# Antibody substitutions against a carboxymuconolactone decarboxylase-like protein

The target is a bacterial carboxymuconolactone decarboxylase-like domain-containing protein.

Target sequence: MQRFTEAVEAQGLERSLVELVKIRASQVNGCAYCIDMHVLDAEAYGESHQRMHALAAWRETPFFTARERAALAYAEAATRLDHDEIDATLAVAQDHFTEDELVRLAWVVAMINTWNRVAISARATPGHHTPRARS

Starting antibody Fv, numbered sequentially along each chain: VH: EVQLQQSGVELVRAGSSVKMSCKASGYDFTKYSMNWVKQRPGQGLEWIGYNDIKDDEVTYNEKFKGKTTLTVDKSSNTAYMQLRSLTSEDSAVYFCARGPKSSRIQIFRYWGQGTTLTVSS VL: DIQMTQIPSSLSASLGDRVSISCRASQDIKKHLNWYQQKPDGTIKLLIYFAKLLFSGVPSRFSGSGSGTDYSLTISNLEQEDIATYFCQQSRSKPLTFGGGTKLEIK

All structures and binding effects described here are computed predictions, not measurements.

## VH Lys101Thr

Q: With VH Lys101Thr, is predicted binding tightened or loosened?

A: Seemingly neither, so the starting design remains the reference, the best design so far. In CDR-H3, lysine packs against target Gln94, hydrogen-bonds to it through the backbone and forms a salt bridge with target Glu99. Threonine only grazes Gln94, but a new backbone hydrogen bond from VH Lys31 to Gln94 may compensate.

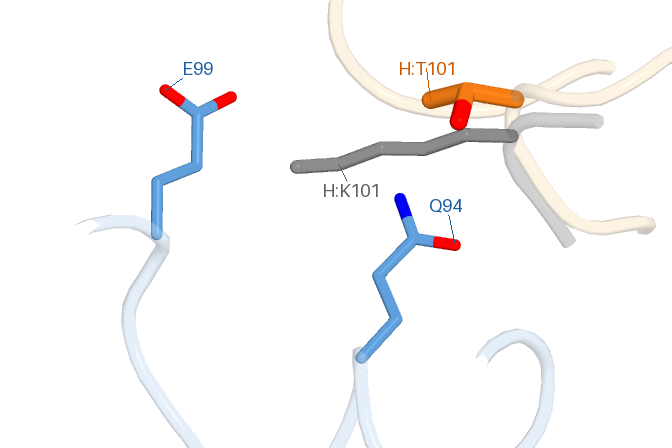
VH Lys101Thr beside target Gln94 and Glu99, with the old side chain gray, the new one orange and target residues blue. In every panel, a dashed line is a polar contact in that particular model; the text counts only contacts that most of the models share.

## VH Ile105Val

Q: What does VH Ile105Val do to predicted affinity?

A: It raises it, and this candidate becomes the reference. In CDR-H3, isoleucine rests on target Asp87 and Ala91, while the smaller valine rests on Asp87. The contacts do not explain the gain.

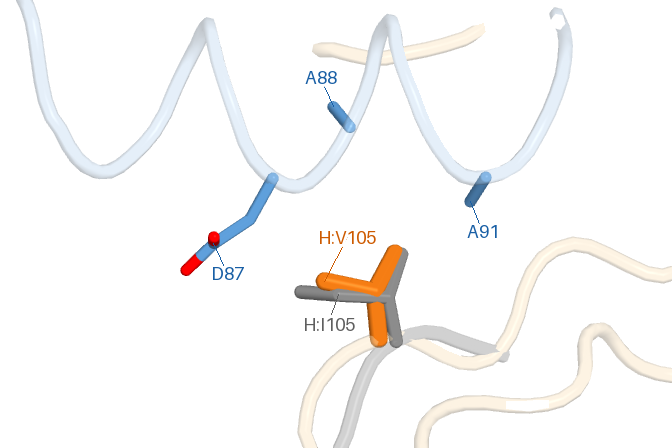
VH Ile105Val with target Asp87, Ala88 and Ala91.

## VH Lys101Gln

Q: After VH Lys101Gln, does predicted binding go down?

A: No, it stays level, and the reference is unchanged. Both residues hydrogen-bond to target Gln94 through their backbone, which needs no particular side chain.

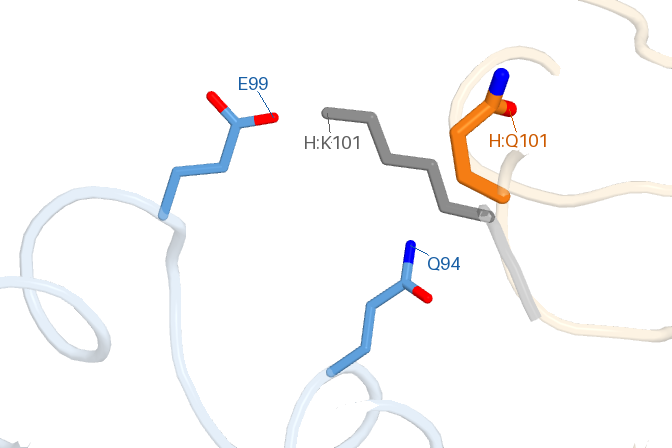
VH Lys101Gln with target Gln94 and Glu99.

## VH Pro100Trp + VH Arg104Ile + VL Leu54Met + VL Phe55Tyr

Q: Is this combination deleterious to predicted binding?

A: Yes, severely, and it is dropped. In the reference's CDR-H3, Pro100 lies against target Ala91 and Arg104 pairs with target Asp87; the two CDR-L2 residues make only glancing contact. The candidate has no reliable pose, so crowding by tryptophan and loss of the salt bridge are only possible causes.

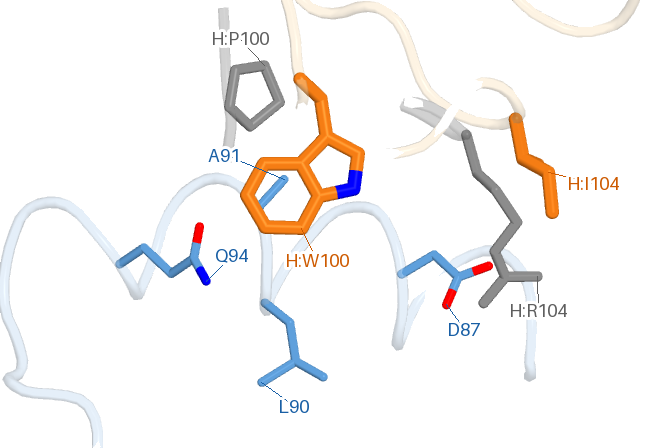
VH Pro100Trp and VH Arg104Ile with target Asp87, Leu90, Ala91 and Gln94.

## VL Lys52Tyr

Q: Is the VL Lys52Tyr candidate expected to hold the target as well as before?

A: Yes, and even better, making it the reference. This CDR-L2 lysine has no steady target contact. Tyrosine packs against target Arg59 and Glu85 and hydrogen-bonds to Glu85. A neutral ring with a hydroxyl probably suits this mixed-charge patch better than a positive charge near Arg59.

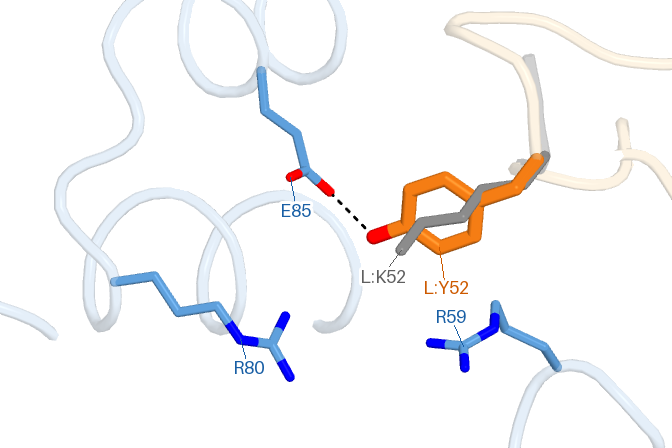
VL Lys52Tyr with target Arg59, Arg80 and Glu85.

## VH Asp28Thr + VH Arg104Lys + VH Arg109Phe + VL Lys30Ser

Q: Is this candidate predicted to bind more strongly or more weakly than the reference?

A: More weakly, so it is set aside. VH Lys104 loses arginine's salt bridge to target Asp87, and VL Ser30 loses lysine's contact with target Asp84. In CDR-H3, Phe109 trades a salt bridge to target Asp95 and a hydrogen bond to target His96 for packing on target Ala91 and Val92. VH position 28 makes no steady contact either way. Poorer pairing with the acidic surface may contribute, but no substitution is isolated.

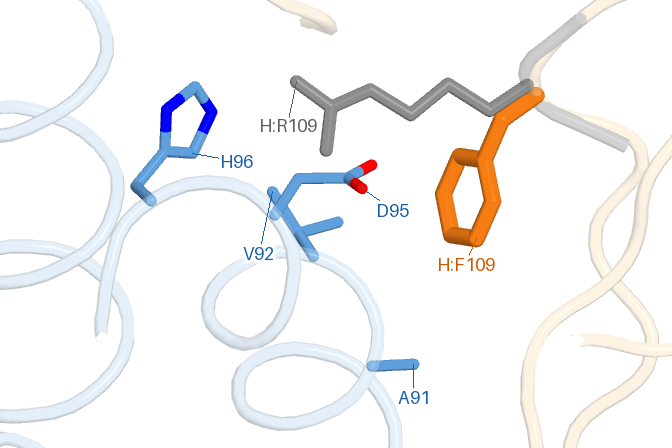
VH Arg109Phe with target Ala91, Val92, Asp95 and His96.

## VH Pro100Ser + VH Tyr110His + VL Phe50Asn + VL Arg92Asp

Q: With these substitutions, is predicted binding tightened or loosened?

A: Greatly loosened, by the look of it, and the reference stands. No dependable pose emerges. Asparagine removes the CDR-L2 ring that covers target Asp84, Glu85 and Ala88, while VL Asp92 may bring a negative charge near Asp84. Either could hurt, as could the VH changes beside target Ala91 and Asp95.

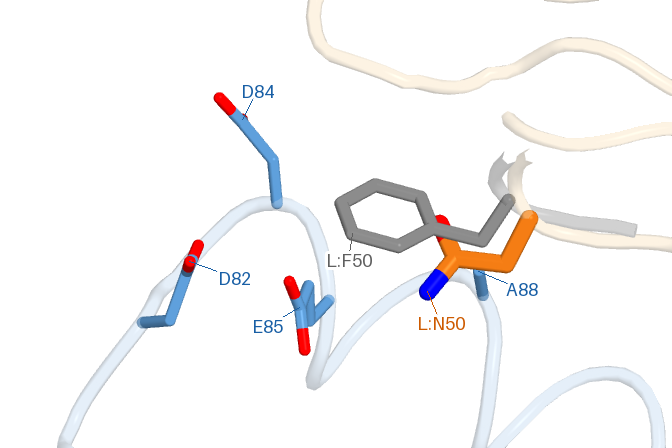
VL Phe50Asn with target Asp82, Asp84, Glu85 and Ala88.

## VH Lys101Gln

Q: What does VH Lys101Gln do to predicted affinity now that VL Tyr52 is present?

A: It leaves it about the same and is not kept. Lysine's packing and backbone hydrogen bond with target Gln94 dwindle to a light touch, suggesting that these contacts contribute little.

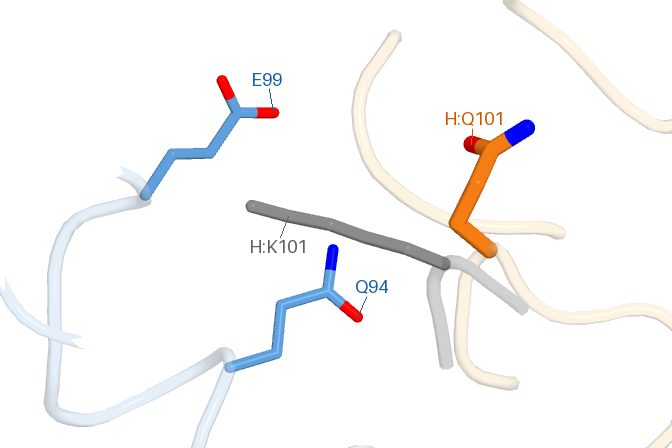
VH Lys101Gln with target Gln94 and Glu99.

## VH Tyr32Val + VH Lys101Ser + VH Tyr110Phe + VL Phe50Val

Q: After these substitutions, does predicted binding go down?

A: Yes, sharply, and the candidate is discarded. In the reference, CDR-H1 Tyr32 packs on target Gln94 and Asp95 and hydrogen-bonds to Asp95. Replacing both it and VL Phe50 with valine removes broad aromatic surfaces, a plausible cause. Without a trustworthy pose, though, the blame cannot be assigned.

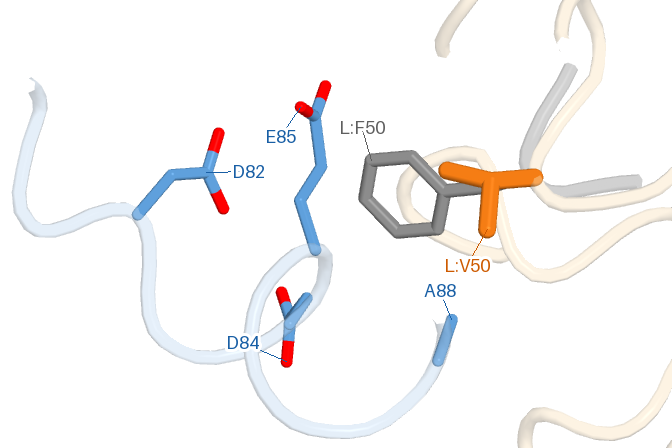
VL Phe50Val with target Asp82, Asp84, Glu85 and Ala88.

## VL His32Lys + VL Leu53Thr + VL Ser56Lys + VL Arg92His

Q: Is this combination deleterious to predicted binding?

A: Yes, strongly, so the reference stays. In CDR-L1, Lys32 turns histidine's hydrogen bond with target Asp84 into a salt bridge, while CDR-L3 position 92 loses its faint Asp84 contact. In CDR-L2, Thr53 trades packing on target Ala73 for a hydrogen bond to target Arg59, Lys56 still rests on target Ala66, and Tyr52 stops packing on target Glu85. Disturbing CDR-L2 may outweigh the new charge pair.

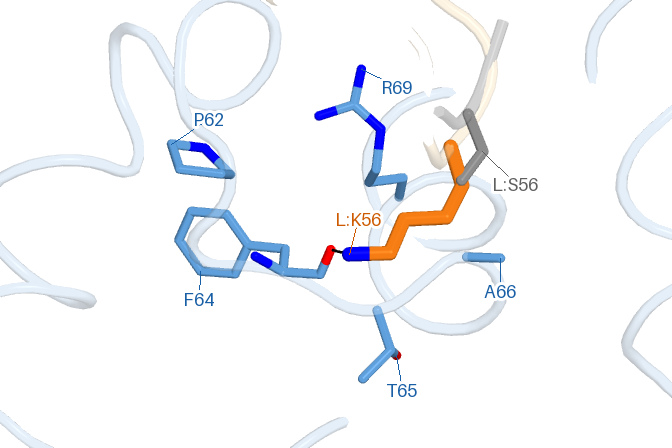
VL Ser56Lys with target Pro62, Phe64, Thr65, Ala66 and Arg69.

## VH Arg109Leu + VL Lys30Arg

Q: Is VH Arg109Leu + VL Lys30Arg expected to hold the target as well as before?

A: Yes, and even better; both enter the reference. Leucine keeps packing on target Asp95 but gives up the salt bridge to it and the contacts with target His96. In CDR-L1, Arg30 adds a salt bridge to target Asp84, which lysine only leans on. That may offset the loss, though the two effects cannot be separated.

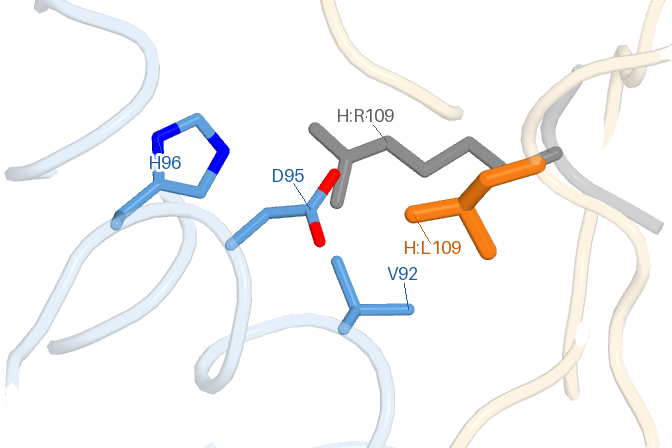
VH Arg109Leu with target Val92, Asp95 and His96.

## VH Pro100His + VH Arg104Trp + VL Phe50Trp + VL Ser56Leu

Q: Is this candidate predicted to bind more strongly or more weakly than the reference?

A: Much more weakly, and it is not retained. VH His100 adds a hydrogen bond to target Gln94, and VH Trp104 exchanges the salt bridge with target Asp87 for packing on target Leu90, Ala91 and Gln94. The larger VL residues keep the same partners, while VH Leu109 leaves target Asp95. Added bulk apparently cannot make up for what is lost.

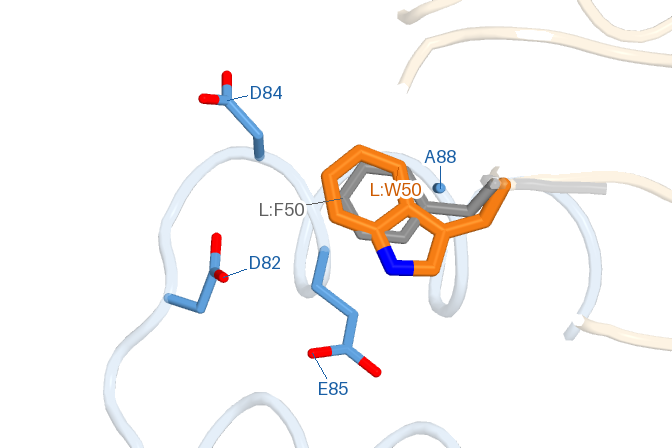
VL Phe50Trp with target Asp82, Asp84, Glu85 and Ala88.

## VH Ser33Ile + VH Pro100Ala + VH Lys101Gln + VL His32Lys

Q: With these substitutions, is predicted binding tightened or loosened?

A: Tightened, by the look of it, and all are carried forward. VL Lys32 again forms a salt bridge with target Asp84, this time without CDR-L2 substitutions alongside. VH Ala100 keeps proline's packing on target Ala91, VH Gln101 rests on target Gln94, and VH position 33 still makes no steady contact. The charge pair may help, but it is never tested alone.

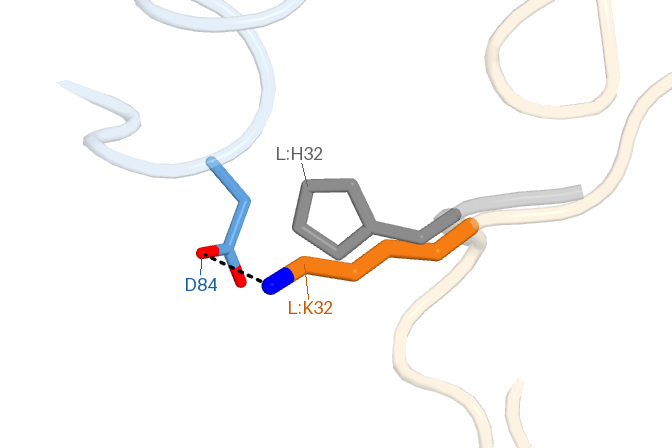
VL His32Lys with target Asp84.

## VH Arg104Gly + VH Ile107Glu

Q: What does VH Arg104Gly + VH Ile107Glu do to predicted affinity?

A: It reduces it, so the reference holds. Glycine abolishes the salt bridge to target Asp87. Where CDR-H3 isoleucine brushes target Ala88, glutamate brushes Ala88, Ala91 and Val92, none of which can balance its charge. Both changes are plausibly costly.

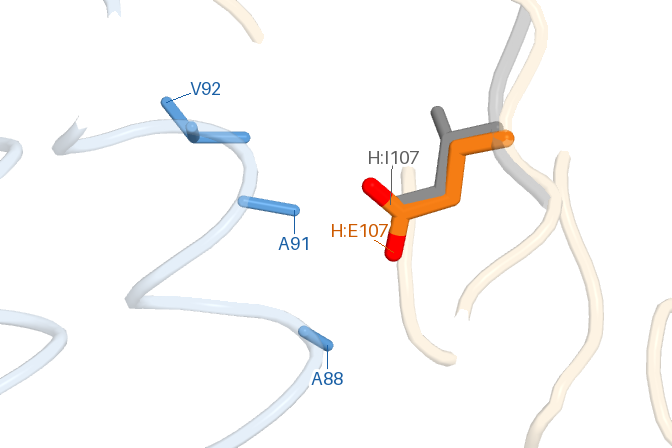
VH Ile107Glu with target Ala88, Ala91 and Val92.

## VH Ser102Asn + VH Gln106Gly + VH Ile107Met + VL Ser91Gly

Q: After these substitutions, does predicted binding go down?

A: No, it goes up, and this candidate becomes the reference. VH Met107 packs on target Ala88, which isoleucine only skims, and VH Leu109 settles on target Val92, although VH Val105 leaves target Ala91. VH Asn102 grazes target Asp87, and neither glycine makes steady contact. Better nonpolar packing may explain the gain, but credit belongs to the set.

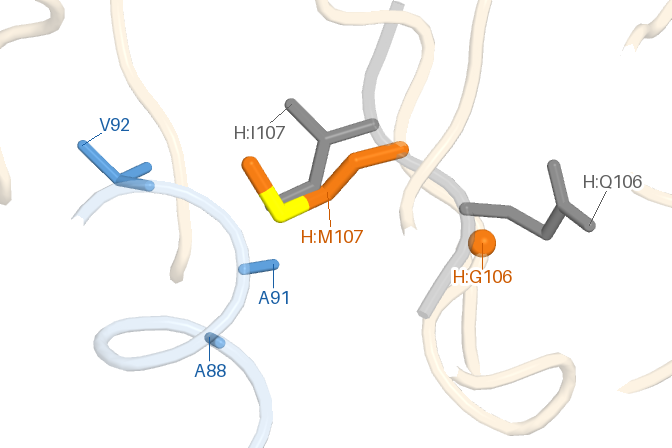
VH Ile107Met and VH Gln106Gly with target Ala88, Ala91 and Val92.

## The resulting design

This last reference is the best overall, with a confidently modelled interface and far better predicted binding than the start.

Final sequences: VH: EVQLQQSGVELVRAGSSVKMSCKASGYDFTKYIMNWVKQRPGQGLEWIGYNDIKDDEVTYNEKFKGKTTLTVDKSSNTAYMQLRSLTSEDSAVYFCARGAQNSRVGMFLYWGQGTTLTVSS VL: DIQMTQIPSSLSASLGDRVSISCRASQDIRKKLNWYQQKPDGTIKLLIYFAYLLFSGVPSRFSGSGSGTDYSLTISNLEQEDIATYFCQQGRSKPLTFGGGTKLEIK

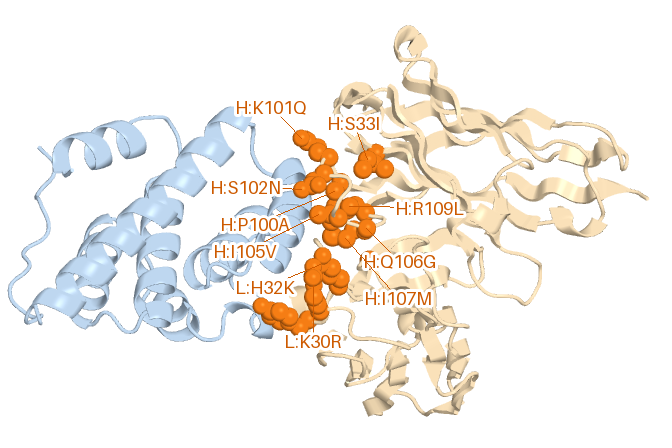
The final complex, with the target pale blue, the binder pale orange and side chains that differ from the start as orange spheres.

## What the target wants

The predictions favor positive side chains facing the target's helical acids: VL Arg30 and Lys32 at Asp84, VH Arg104 at Asp87, VH Arg98 at Asp95 and VH Lys31 at Glu99.

They favor nonpolar packing on target Ala88, Ala91 and Val92, supplied by VH Ala100, Met107 and Leu109 and the rings of VL Tyr49, Phe50 and Phe55. Single substitutions support valine at VH 105 and tyrosine at VL 52, while VH 101 tolerates threonine or glutamine.

The predictions argue against acidic residues near target Asp84 or the nonpolar patch, bulky residues at VH 100, and replacing VH Tyr32, VH Arg104 or VL Phe50. Each of these warnings rests on combined substitutions, so none is established individually.